Mutating a nanobody against a DUF1508 domain-containing protein

The surface this nanobody covers on a DUF1508 domain-containing protein from Actinophytocola is made of strands and the loops between them. It includes a turn bearing a proline and an aspartate, a nearby arginine, and a patch of nonpolar side chains.

The target sequence is: MTPRFRFRRLPDGTIGWMLLGGNNRLIGMAATGSPTPAKAVSGAERAREVVATADITFMVADDRLWYWRIHDAGVLIAVSASGFARRLDALRAAKRFIRAATTAHVQLGVVTVPDRVRERPGPSRTGTR

The starting nanobody is: QVQLQESGGGLVQAGGSLRLSCAASGTTPGFFTMGWYRQAPGKERELVAGILLGGSTNYADSVKSRFTISRDNAKNTVYLQMNSLKPEDTAVYYCAAVALGENFKDYWGQGTQVTVSS

A model of the two together, with the target as the first chain:
Amino acid sequence: MTPRFRFRRLPDGTIGWMLLGGNNRLIGMAATGSPTPAKAVSGAERAREVVATADITFMVADDRLWYWRIHDAGVLIAVSASGFARRLDALRAAKRFIRAATTAHVQLGVVTVPDRVRERPGPSRTGTR
Amino acid sequence: QVQLQESGGGLVQAGGSLRLSCAASGTTPGFFTMGWYRQAPGKERELVAGILLGGSTNYADSVKSRFTISRDNAKNTVYLQMNSLKPEDTAVYYCAAVALGENFKDYWGQGTQVTVSS
Repeated sequence: MTPRFRFRRLPDGTIGWMLLGGNNRLIGMAATGSPTPAKAVSGAERAREVVATADITFMVADDRLWYWRIHDAGVLIAVSASGFARRLDALRAAKRFIRAATTAHVQLGVVTVPDRVRERPGPSRTGTR
Repeated sequence: QVQLQESGGGLVQAGGSLRLSCAASGTTPGFFTMGWYRQAPGKERELVAGILLGGSTNYADSVKSRFTISRDNAKNTVYLQMNSLKPEDTAVYYCAAVALGENFKDYWGQGTQVTVSS
């Protein structure tokens, strides 16, 4: 499966890009949202252009897992979708993100956050209901 | 497992103020983005305000200058200060969040009622 950028509306009302790899696995996501779909697409295209020269940093969160972060000229542009038990695994995942991002195509369409209170048709993992 | 719980709703006269809080329970890597939505009877759920991890905020036009969203990352808590309330602000208010590093997983609270009387 070819790597691809997809877009979703975030709870803050902005649109963020997501990078998906094989088996529809979410590899990483934009650190900031965009006010319009067109700007979110431009943001993904810019990330594709710059990730090869980006800086990789790491954080350990309260869950005791390592998360990678990617900076372009000091500006945070991408964050990991998953946490990792070891820093080296997070580093390998960040490099995998960079490789995938440089070859990814843009898949148009914005996935929206559910906007209705009535019964959810898919009761699996959505919020209250 | 992570759950979001809203608090601070209630009945208030027009022109009054309320402060909503939304706290996460459970162990989480933190939240990438958090926001408030509302739904009035017979209407669709709409965005009220959102805040990103870096502090950038976004507001619906109908609430700009009257509402302020803020977050406390250490407590995984988001707040909505609502000033100059109007009867049209009456709704159930929902907290929503995307957890950092959980494959874009959404969390939603159960809602808190805000009622603004004339």

Residues are numbered sequentially along each chain, without an antibody numbering scheme. All structures and changes in binding described here are computed predictions, and none has been measured.

At the start, binder T33, Y37, L47, L52, N58, A96 and V98 gather around the target's P11–D12 turn. Binder F32, L100 and F104 cover the nonpolar patch, which includes target L26, M29 and V79. The CDR3 backbone hydrogen-bonds with target A81, and binder D106 forms a salt bridge with target R8. Each variant is made from the baseline, meaning the best design so far, and compared with it. All mutations are in the binder.

The first variant combines T27K and G101K, and the modelled interaction gets weaker. In the baseline, T27 rests on target D63, while G101 skims target Y67 and the S80–G83 stretch. The variant cannot be placed reliably on the target, so its contacts are unknown. A lysine may be too long for the glycine's space, though either mutation could be responsible.

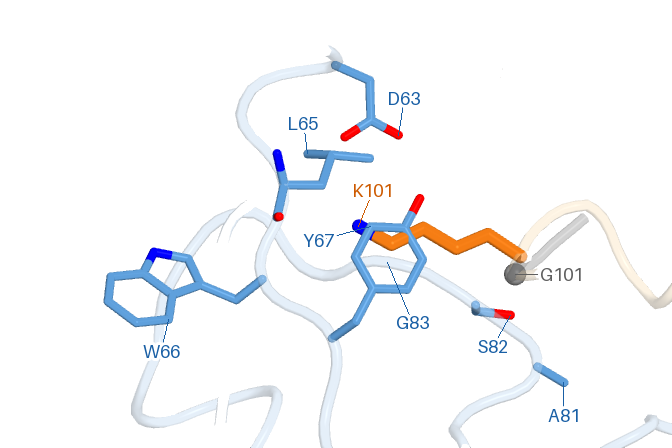
G101K is overlaid on the baseline pose near target Y67, A81 and S82, with the old residue gray, the new side chain orange and target residues blue. In every panel, a dashed line is a polar contact in that particular model; the description keeps to bonds found in a majority of the models.

G50K alone also weakens the modelled interaction. This CDR2 glycine lies just within reach of target D12, and no dependable pose emerges with lysine. An opposite charge nearby helps only if the side chain carrying it fits, and here there is probably too little room.

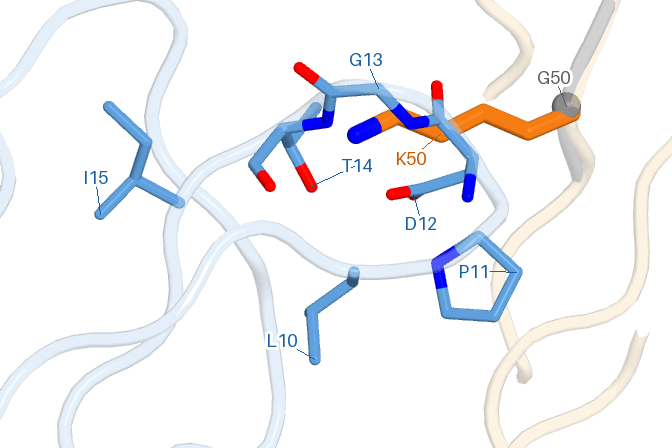
G50K is overlaid on the baseline pose beside target P11, D12 and G13.

With P29A, I51H, A97Y and F104D together, the modelled interaction is weaker. Beforehand, P29 lies against target Y67, I51 and A97 graze the turn, and F104 covers target L26 and M29. The new arrangement is uncertain. Placing an aspartate by nonpolar residues could be costly, because charged groups prefer water, but its share of the loss is unknown.

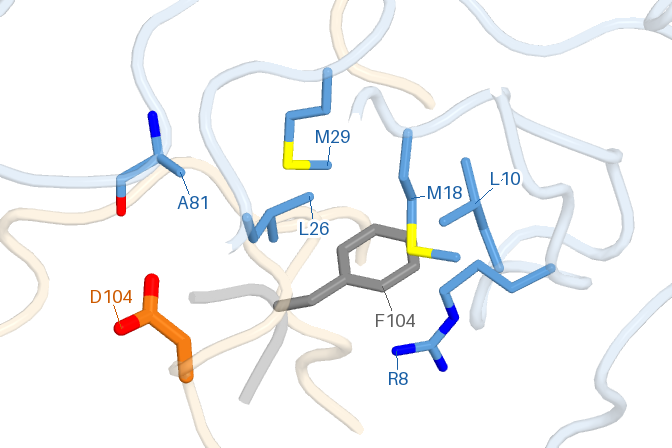
F104D is superimposed on the baseline pose near target R8, L26 and M29.

A97I, L100I and D106T give a weaker modelled interaction. Threonine cannot keep the salt bridge from D106 to target R8, and isoleucine branches closer to the backbone than L100, which sits on target V79. Either could matter, as could extra bulk at position 97 near target P11, but there is no trustworthy pose to decide.

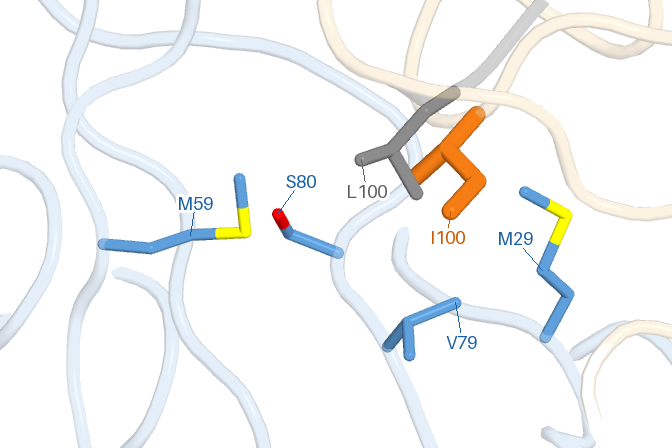
L100I is shown with target M29, M59, V79 and S80.

When P29F, G35Y, I51N and G101R are combined, the modelled interaction weakens. Two glycines that brush the target, G35 at its P11 and G101 along its S80–G83 stretch, receive large side chains. Crowding is plausible, although the variant's placement is unresolved. The starting design remains the baseline.

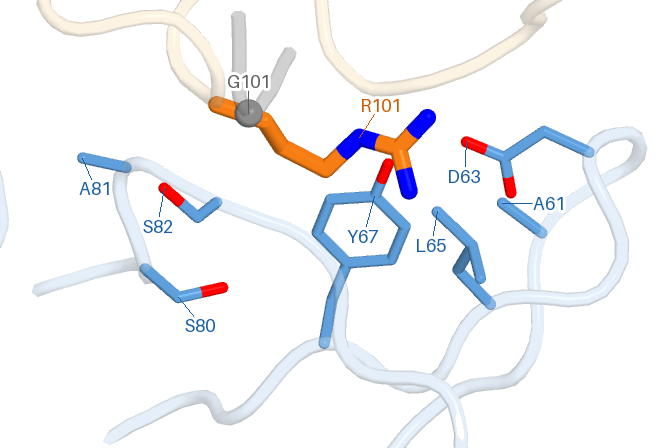
G101R is overlaid on the baseline pose near target D63, Y67 and S82.

G54N with D106E makes the modelled interaction stronger. N54 comes lightly against target T32, where glycine has no lasting contact. E106 keeps the salt bridge with target R8 and, being one carbon longer, also reaches target P11, although it approaches the like charge of target D115. Greater reach with the same charge may explain the gain, but neither mutation is tested alone. Both enter the baseline.

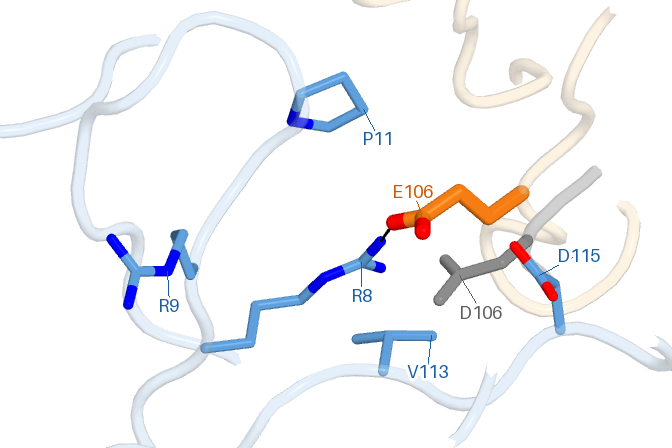
D106E is shown with target R8, P11 and D115.

T33R and G50R leave the modelled interaction much weaker. In the baseline, T33 fits against target L10 and P11, and G50 borders target D12. No reliable pose is found for the variant. As with the earlier lysine, long positive side chains probably crowd the turn despite its negative charge.

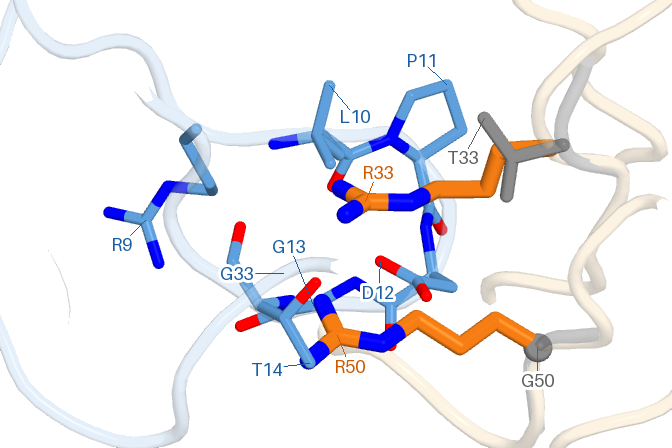
T33R and G50R are superimposed on the baseline pose around target L10, P11 and D12.

With L52Q alone, the modelled interaction becomes much stronger. Leucine lies against target D12 and T32. Glutamine keeps the T32 contact and adds a hydrogen bond to the backbone of target G33, while binder T33 trades contact with target P11 for D12. An amide likely suits this polar edge because it can pair with backbone groups that leucine can only cover. Q52 is carried forward.

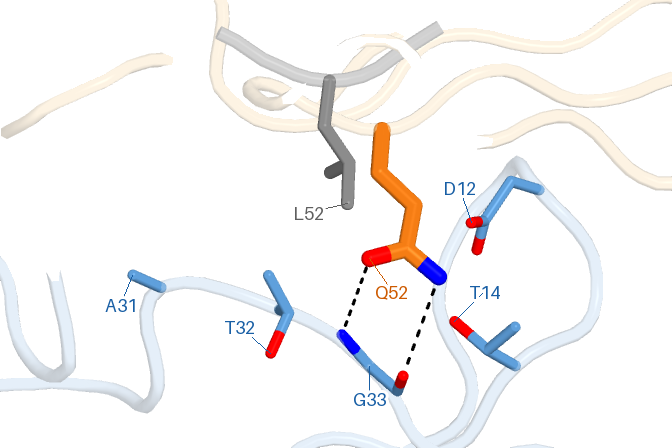
L52Q is shown with target D12, T32 and G33.

V98I leaves the modelled interaction essentially unchanged. Valine touches target P11, and the larger isoleucine reaches target R8 and L10 as well. However, binder F32 loses its own contact with L10, so the gain and loss may cancel. The baseline keeps valine.

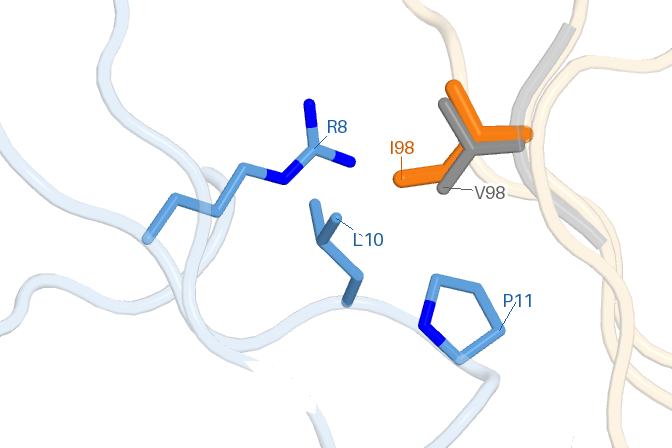
V98I is shown beside target R8, L10 and P11.

Combining V98I with A99P and K105R strengthens the modelled interaction. Here I98 rests only on target P11, as valine does, and positions 99 and 105 make no persistent target contact before or after. The differences appear in CDR1. Binder F32 gains target V79, T33 regains target P11 and exchanges packing on D12 for a hydrogen bond, and both leave target L10. Since V98I alone is neutral, the other mutations seem to be needed, perhaps because proline restricts the shape of CDR3. All three join the baseline.

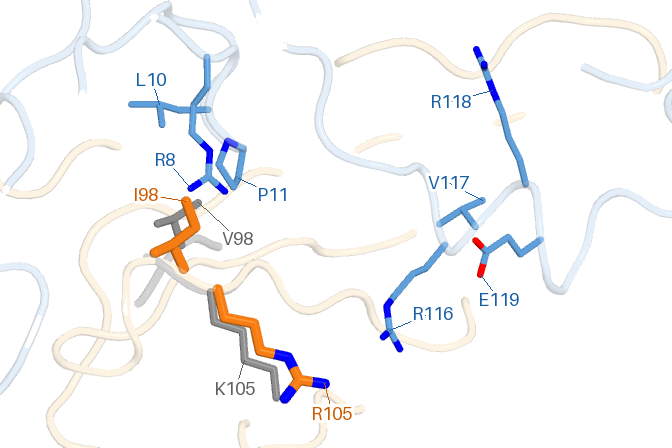
V98I and K105R are shown with target R8, P11, V117 and E119.

The next variant carries F32L, T33V, E102S and F104G, and its modelled interaction is stronger. L32 keeps target M29 and A31 but gives up V79. V33 replaces a hydrogen bond to target D12 with packing across L10, P11 and D12, and position 102 still only grazes target A81. G104 retains the backbone hydrogen bond to target R8 while losing all the ring's contacts, including L26, M29 and V79.

Elsewhere, binder Q52 now hydrogen-bonds to target D12, and framework R45 engages the target's C-terminal tail, bonding to the P123 backbone and lying against R125. These gains may outweigh the lost aromatic packing, though no single mutation can take the credit. All four are kept.

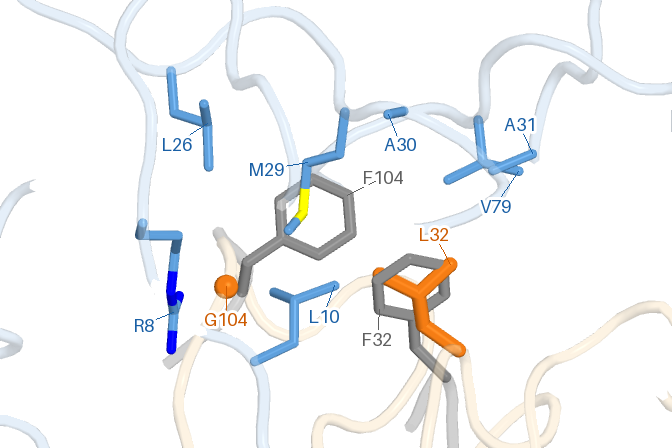
F104G and F32L are shown with target R8, L26, M29, A31 and V79.

After P29F, V33T and R105K, the modelled interaction is about the same. Position 29 moves from target Y67 to A61 and D63, and position 105 from target V117 to T128. T33 hydrogen-bonds to the side chain and backbone of target D12, but binder Q52 loses its bond to D12, and binder R45 its bond to target P123. The exchanges appear to balance, and the baseline stands.

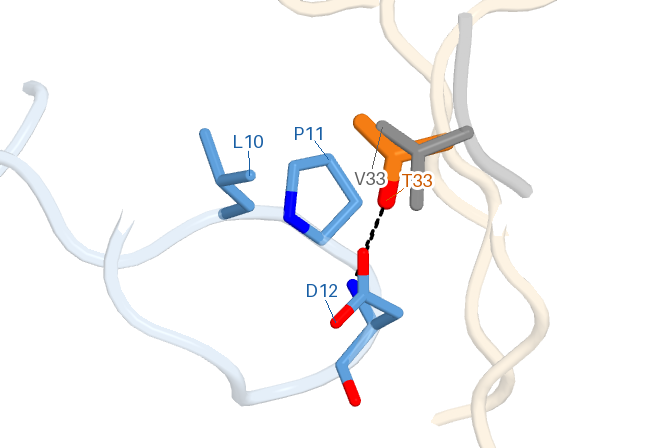
V33T is shown beside target L10, P11 and D12.

G50A, A96F, S102N and Y107L together weaken the modelled interaction. A50 and F96 press on the turn that their predecessors only brush, N102 makes a backbone hydrogen bond with target A81, and position 107 still has no steady contact. Meanwhile, binder V33 loses target L10 and P11, and binder L32 shifts from target M29 to V79. Added bulk may be displacing contacts that fit better.

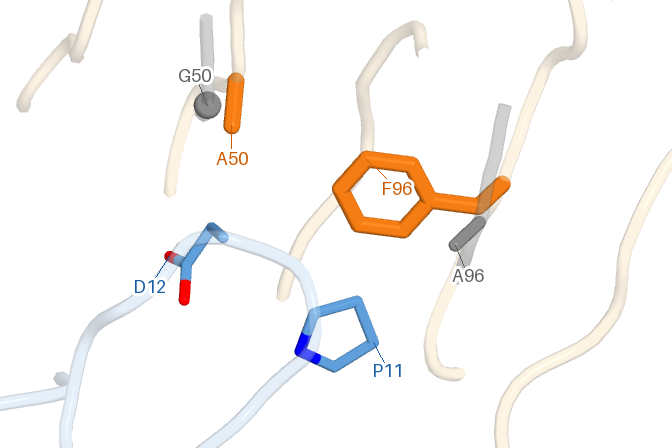
A96F and G50A are shown next to target P11 and D12.

M34T, I98V, L100V and N103D produce little change in the modelled interaction. Position 34 stays marginal to target D12, V98 still meets target P11, and D103 keeps the bond to target A81, which uses only backbone atoms. The shorter V100 leaves target V79, and binder R45 loses its bond to target P123 and its contact with R125. The contacts do not explain why these losses cost so little. The variant is not adopted.

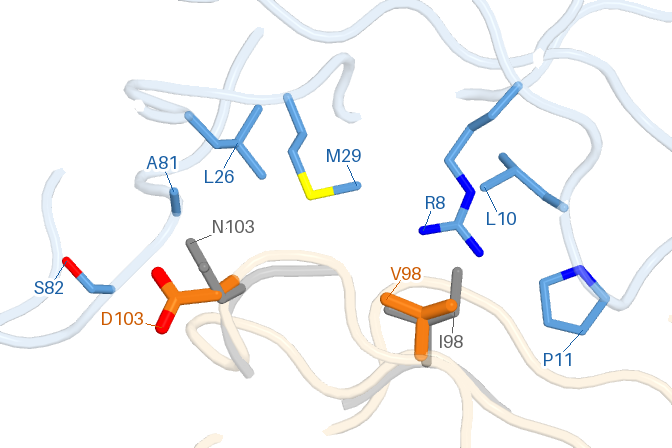
I98V and N103D are shown with target P11, M29 and A81.

With P29F, I98V, L100V and N103D, the modelled interaction gets weaker. The pose shifts, position 29 moves from target Y67 to M59, and V100 has no stable contact. V98 and D103 keep their partners, while binder R45 loses the same tail contacts. This variant differs from the previous one in both adding P29F and lacking M34T, and P29F is tolerated in an earlier combination, so any harm from it probably depends on the accompanying mutations.

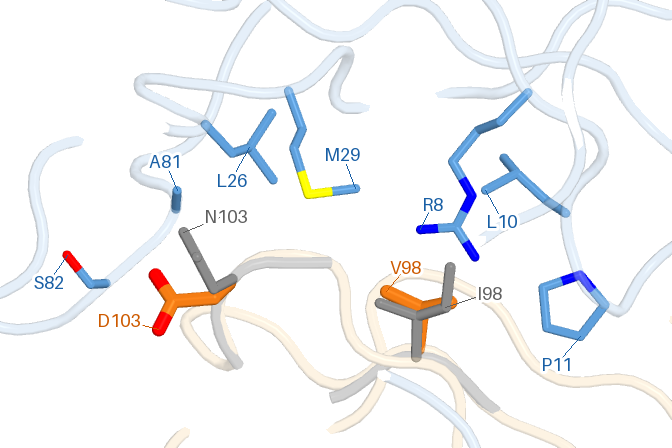
N103D and I98V are shown with target R8, P11, A81 and S82.

G50P, G101Y and G104A make the modelled interaction far weaker. The replaced glycines sit by target D12, along target S80–G83, and at the backbone bond to target R8, respectively. The variant has no dependable pose. Crowding or altered backbone geometry could be responsible, although size alone is an unlikely problem at position 104, which earlier holds phenylalanine.

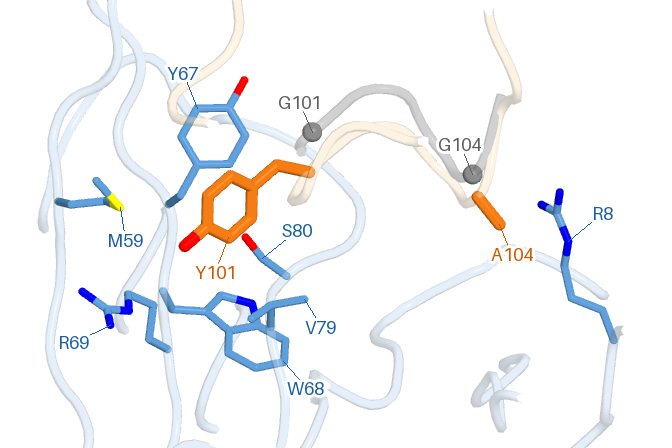
G101Y and G104A are shown with target R8, Y67, V79 and S80.

The best design overall carries F32L, T33V, L52Q, G54N, V98I, A99P, E102S, F104G, K105R and D106E. Its modelled interaction is much stronger than that of the starting nanobody, and its interface is predicted with confidence.

Its sequence is: QVQLQESGGGLVQAGGSLRLSCAASGTTPGFLVMGWYRQAPGKERELVAGIQLNGSTNYADSVKSRFTISRDNAKNTVYLQMNSLKPEDTAVYYCAAIPLGSNGREYWGQGTQVTVSS

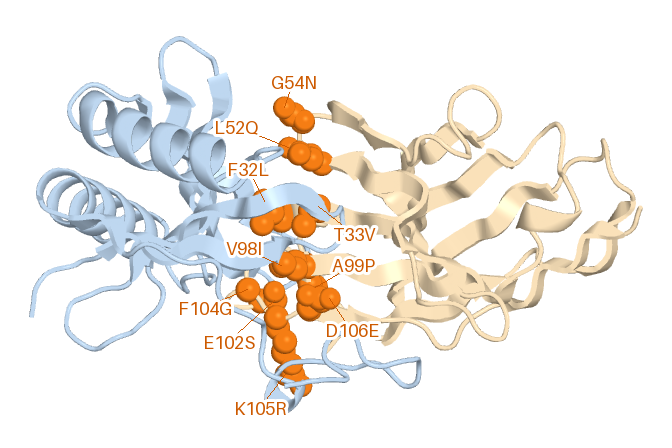
The final complex is shown with the target pale blue, the binder pale orange and side chains that differ from the start as orange spheres.

The predictions favor a binder that fits closely around the target's P11–D12 turn. Compact valine or threonine at binder position 33, valine or isoleucine at 98, and Y37 supply packing, while Y37 and N58 hydrogen-bond to the turn's backbone. Glutamine at 52, bonding to target D12 and G33, is the best-supported choice because its large gain is seen in isolation.

They also favor an acidic residue at binder position 106, where glutamate ends up pairing with both target R8 and R125. Leucines at 32 and 100 suffice on the nonpolar patch, the CDR3 backbone bonds to target A81 and R8, and framework R45, Y94 and W108 meet the target's tail.

What the predictions disfavor is bulk where the chains approach closely, including long positive side chains beside target D12. Every variant that replaces binder G50 or G101 has a weaker modelled interaction, and although only G50K is tested alone, both positions are best left as glycine.